# Recognition of a helix and strand surface on a Coemansia SCP domain

The binder covered a largely nonpolar surface of an SCP domain-containing protein from Coemansia, made up of one face of a helix, the loop following it and a neighbouring strand. It was a 70-residue minibinder that presented both strands and helices to this site. All structures and binding effects described here came from computation, and none was measured.

Target sequence: MYIYYTLLFFTASVVTAVVSSDTQYDLLYSLYTMRQLQGSDVKALWSSDAANASAQALAMIINAVHFEQSALPVAIDVGSSQALVSFGSDITSALQLWSSDSASTKAIIQPKYTTTGLGNSGQYWVLVLSTN

Starting binder sequence: NSEEEKEEFFIIVSSDGKIQPIRVTLTPEQAAKLDPEMIEQMKEVFKNLGAKNFEIVPPEELEAAIAELQ

Predicted structure:
Amino acid sequence: MYIYYTLLFFTASVVTAVVSSDTQYDLLYSLYTMRQLQGSDVKALWSSDAANASAQALAMIINAVHFEQSALPVAIDVGSSQALVSFGSDITSALQLWSSDSASTKAIIQPKYTTTGLGNSGQYWVLVLSTN
Amino acid sequence: NSEEEKEEFFIIVSSDGKIQPIRVTLTPEQAAKLDPEMIEQMKEVFKNLGAKNFEIVPPEELEAAIAELQ
């Protein structure tokens, strides 16, 4: 039975309409590069519809309340997942902020994460890192 | 401090053994958008990410809120 896959796919399709597949690919390649520098034990991350939906929903909320830009980037660690929040006009700007932030970089390279998702609203970007 | 100054709040996200306060600074217009429906949406997002507790508190309540979660 694949009903829950259908619901996750529907949710991801609705939420990820803002972030293009090309942007997702550029993200995955950049994350792979960062993780590979840590050694062979750190696997590539896979895009997840659930992670994309969560990242997009959070990005929309953060944009609606206008998180203070000077407080970004921030890494929100909830154990099995992390949500990294950044600010930028494009994904490249957002990645530069995460790459220069020790908490964000530390989260990105953690071996336990296997999946990721990306959301964007206005100039806010959210990266979700998750275990299965 | 005037009513026109930005208001500070802390969003407290917690999970098993981890409590993370997040500082948020909002204008009164922005704070008005943080209504019960928006708070419930934010709570649901963090719940789906694995959080056990979600609170929004003013700065003077931060230490007490953290202590209650420990």

In the starting model, the binder's second helix lay against target residues S54, A57, L58 and I61. Its strands met the target's F67 and the stretch from A75 to V78. Each variant was made from, and compared with, the best design so far, called the reference.

## 1. F46H

F46, in the binder's second helix, packed against target L58 and I76. Computed binding went down when it became histidine. The variant had no reliable pose, but a smaller, polar ring probably made a poor partner for these aliphatic side chains.

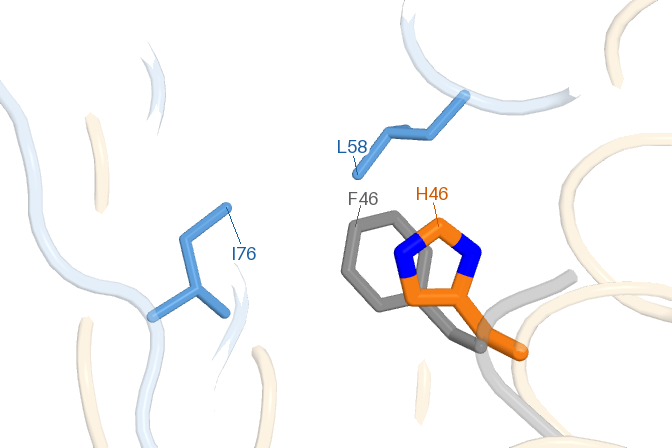
F46H beside target L58 and I76, with the old side chain gray, the new one orange and target residues blue. Only one of the repeated predictions is pictured each time, with dashes for its possible hydrogen bonds; a bond that most other predictions lack is treated as absent in the text.

## 2. L49S

Further along that helix, L49 touched target S54 and V128, and its backbone formed a hydrogen bond with target S81. Serine was predicted to be damaging. No trustworthy placement emerged. Since serine keeps the same backbone groups, the likelier cost was the loss of leucine's nonpolar bulk.

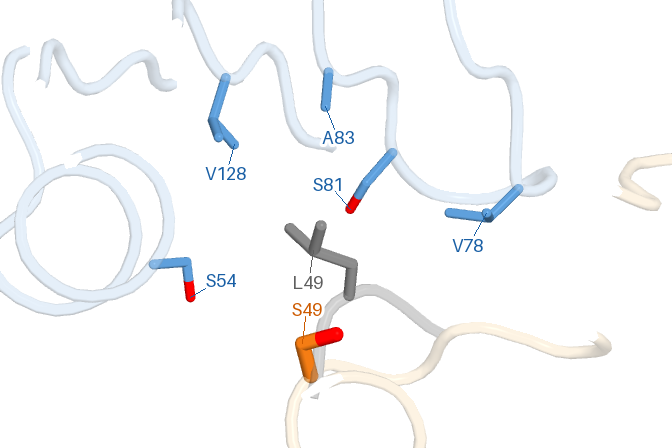
L49S with target S54, S81 and V128.

## 3. V45G and F46L

These edits changed adjacent residues of the second helix: V45 rested on target A57 and L58, and F46 on L58 and I76. Computed binding fell steeply, and the pose became uncertain. Both edits removed packing surface, and glycine also tends to destabilize helices, so either could have been responsible.

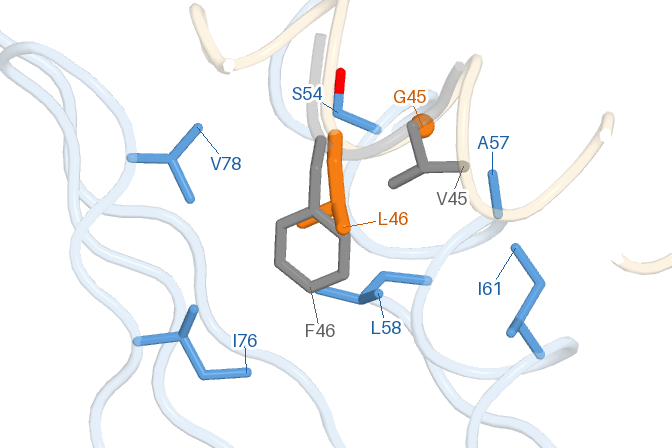
V45G and F46L near target A57, L58 and I76.

## 4. R23K

R23, in the binder's second strand, had no persistent contact with the target. Exchanging it for lysine was predicted to be advantageous, and the variant became the reference. Lysine kept the positive charge and likewise formed no steady contact, so the interface offered no explanation.

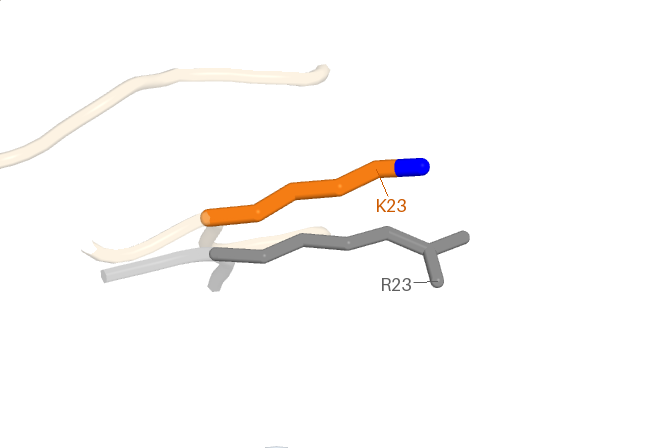
R23K, with no target residue near enough to be drawn.

## 5. L26Y and L34G

Binder L26, in the second strand, and L34, in a loop, both leaned on target V65. Replacing them with tyrosine and glycine was predicted to be severely damaging. The binder could not be placed with confidence. Tyrosine may have crowded the site, or glycine may have left V65 poorly covered.

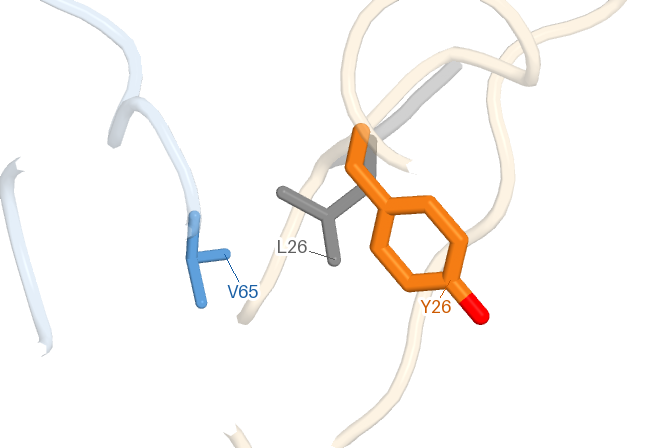
L26Y beside target V65.

## 6. V24M

V24, in the second strand, packed against the ring of target F67. Methionine was predicted to be tolerated, with no clear gain, and the reference was kept. The longer side chain still met F67, suggesting room for more than one nonpolar shape.

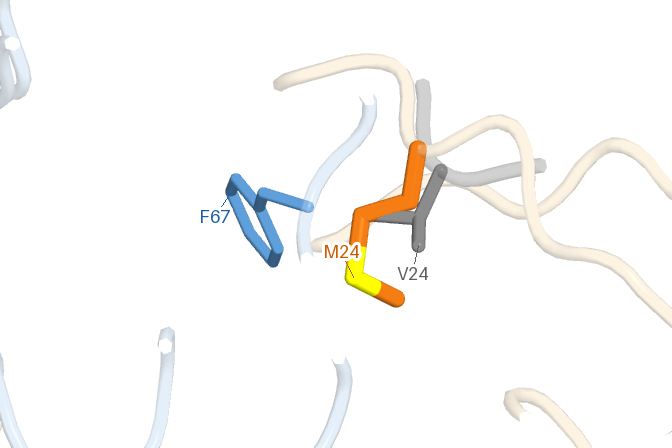
V24M beside target F67.

## 7. I22V and Q30D

I22, in the second strand, touched target I76. Q30, in the first helix, lay against target H66 and hydrogen-bonded to its backbone. With valine and aspartate in their places, computed binding went up, and both edits were carried forward.

V22 met target V74 and I76, while D30 packed on V65 and H66 without the earlier hydrogen bond. Binder T25 gained a backbone-to-backbone hydrogen bond with target E68, although binder V45 lost touch with L58. The shorter side chains may have let the strand settle against the target, but neither edit was tested alone.

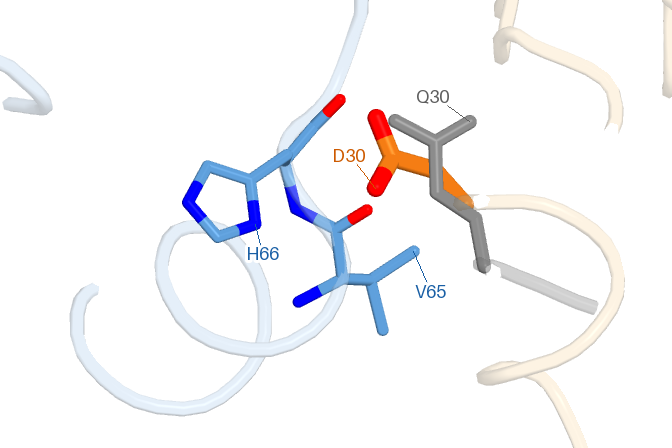
Q30D with target V65 and H66.

## 8. V24M and M38L

V24M was tried again, now alongside an edit to M38, a second-helix residue that covered target I61 and V65. V24 still rested on target F67. The pair left computed binding essentially level and was not adopted.

M24 kept F67, whereas L38 reached only I61. Binder D30 gained a hydrogen bond to target H66 while T25 lost its bond to E68, so small gains and losses may have cancelled.

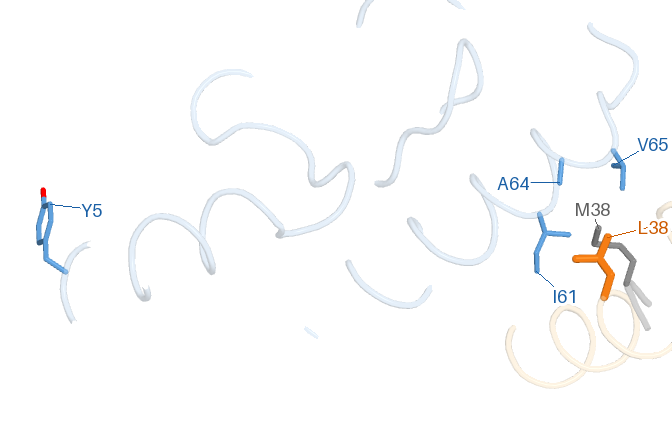
M38L among target Y5, I61, A64 and V65.

## 9. V13I and V24M

V13, in the binder's first strand, touched target I76 and V78, and V24 lay on F67. The combination of isoleucine and methionine was predicted to be advantageous and gave a new reference.

I13 touched only V78, and M24 stayed on F67. Hydrogen bonds appeared from binder D30 to target H66 and from binder K33 to the backbone of target A64, while the T25 bond to E68 disappeared. Because V24M had earlier been neutral, V13I plausibly contributed, either itself or through the pairing.

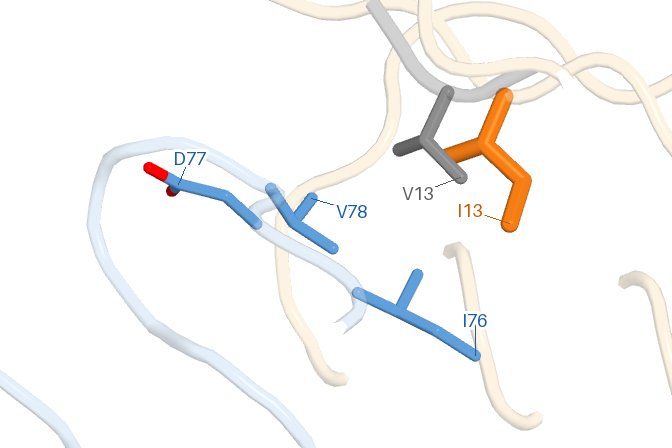
V13I with target I76, D77 and V78.

## 10. P21L and D30N

P21, in the second strand, made no steady contact. D30 packed on target V65 and H66 and hydrogen-bonded to H66. Computed binding rose with leucine and asparagine, and both entered the reference.

L21 also lacked a steady partner, and N30 kept the packing but not the hydrogen bond. The contacts did not account for the gain. Replacing proline restores a backbone NH and may have regularized the strand, though removing the charge at position 30 could also have mattered.

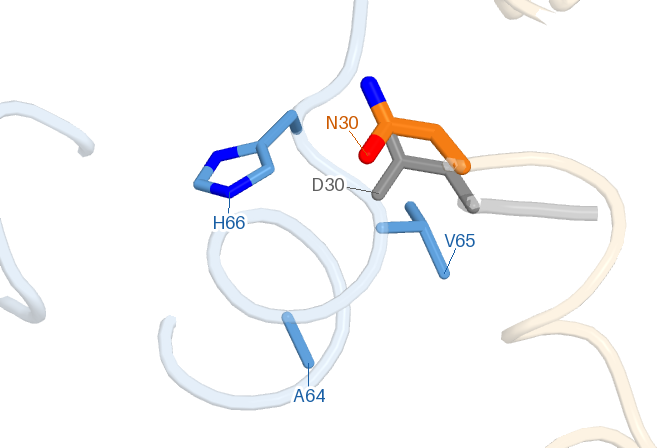
D30N with target A64, V65 and H66.

## 11. M42Q

M42, in the second helix, packed against target I61. Glutamine, similar in length but polar, sent computed binding sharply down.

In a shifted pose, Q42 touched target A57, L58 and I61 and hydrogen-bonded to the L58 backbone. Meanwhile, binder V45 left A57, F46 left L58, and S15 moved its hydrogen bond from the backbone of target V78 to that of G79. The new bond probably did not repay burying an amide and disturbing the neighbouring packing.

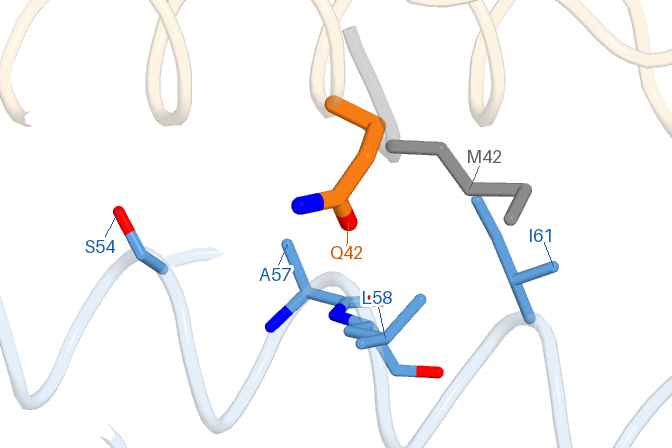
M42Q with target S54, A57, L58 and I61.

## 12. N30V and L49V

Valine replaced both N30, which lay on target V65 and H66, and L49, which met target S54, S81 and V128. The prediction was of heavy damage to binding.

The binder moved, leaving V30 only grazing target A53 and A57 and putting V49 against F67 and A71. As with L49S, a shorter side chain may have failed to anchor the second helix, although N30V could have shared the blame.

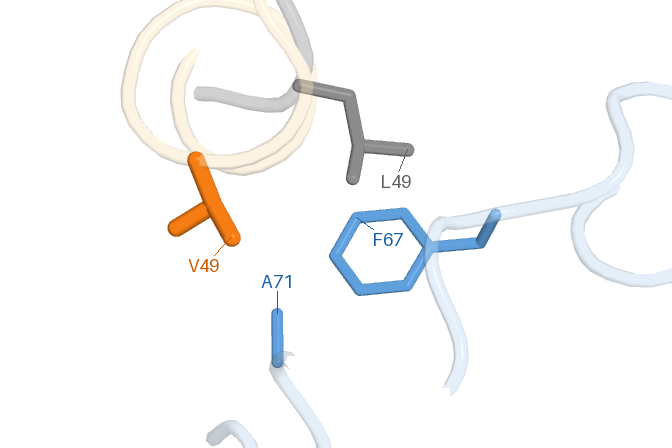
L49V with target F67 and A71.

## 13. N30I and F46W

N30 bordered target V65 and H66, and F46 sat against L58 and I76. Enlarging them to isoleucine and tryptophan lowered computed binding greatly.

I30 kept the same partners, and W46 extended its reach to target V78 and A83, while binder L34 lost V65. The wider contact was no guide to the result. Tryptophan may have been too bulky, or a β-branched, nonpolar residue may have been unsuitable at position 30, as the previous variant also allowed.

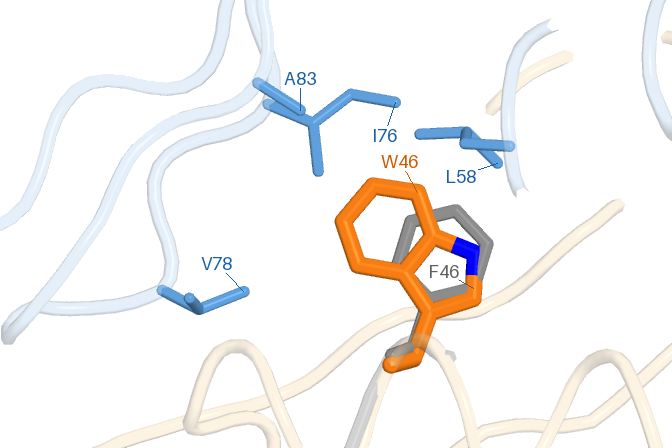
F46W with target L58, I76, V78 and A83.

## 14. Q20H and L26N

In the second strand, Q20 lay against target D77 and L26 against V65. Histidine and asparagine together were predicted to be highly damaging.

The pose shifted. H20 packed on target I76 and D77 and hydrogen-bonded to the backbone of A75 and D77, but N26 had no steady partner, and binder N30 also left V65. Uncovering that valine was a plausible cause, though the edits were not separated.

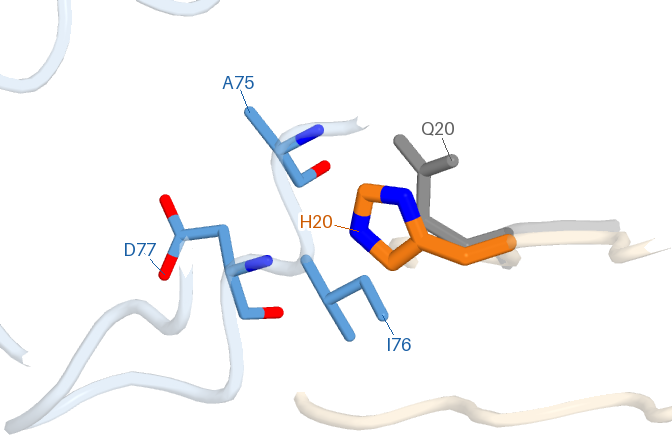
Q20H with target A75, I76 and D77.

## 15. G50W

G50, in a binder loop, only brushed target V78 and S80. Computed binding dropped a long way with tryptophan, and no dependable pose was found. The large ring may have lacked room, or the loop may have needed backbone angles accessible mainly to glycine.

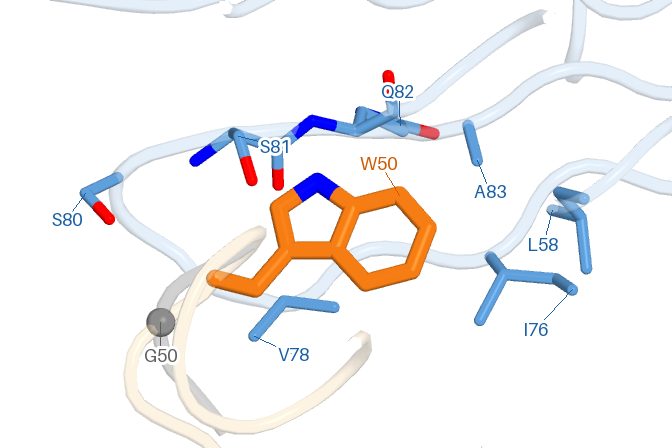
G50W near target V78, S80 and S81.

## 16. V22D and K33L

V22 packed on target F67 and I76, while K33, in the first helix, lightly touched target A64 and H66. Aspartate and leucine at these positions were predicted to be strongly damaging.

L33 gained packing on target V65, but D22 made only glancing contact with A75 and I76. A carboxylate on this nonpolar patch was the likelier problem, although neither edit was isolated.

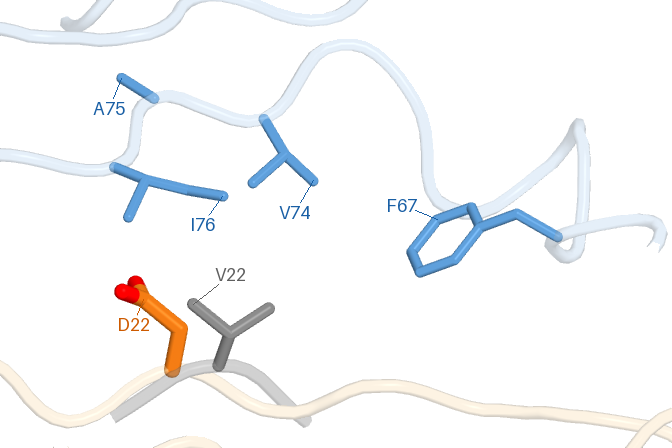
V22D with target F67, V74, A75 and I76.

## The resulting design and the needs of the site

Variant 10 was the best overall, with a confidently modelled interface and far better computed binding than the start. Its net edits were V13I, P21L, I22V, R23K, V24M and Q30N.

Final binder sequence: NSEEEKEEFFIIISSDGKIQLVKMTLTPENAAKLDPEMIEQMKEVFKNLGAKNFEIVPPEELEAAIAELQ

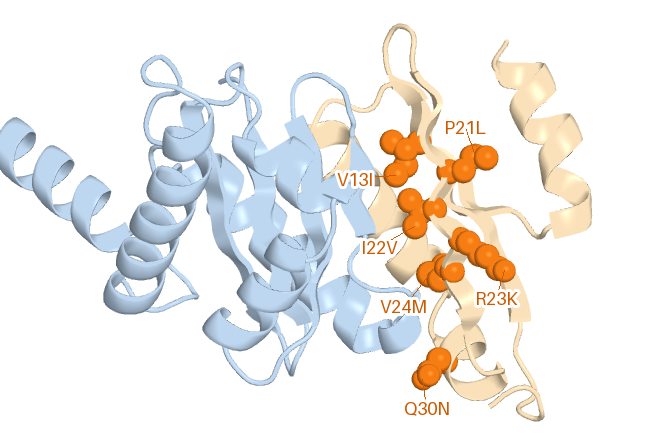
The final complex, with the target pale blue, the binder pale orange and side chains differing from the start as orange spheres.

The predictions favored a nonpolar face on the binder's second helix: M38 and M42 on target I61, V45 on A57, F46 between L58 and I76, and L49 on S54 and V128. Single edits gave the clearest support for M42, F46 and L49. Medium-sized nonpolar residues also suited binder positions 22 and 24, over target I76 and F67, and positions 26 and 34, over V65.

Polar groups belonged around this core. Binder S15 hydrogen-bonded to the backbone of target V78, K18 and K6 formed salt bridges with target D77 and E68, and N30 lay beside H66. The predictions argued against polar or shortened side chains in the core, against tryptophan in place of G50, and against added contacts that came at the expense of existing packing.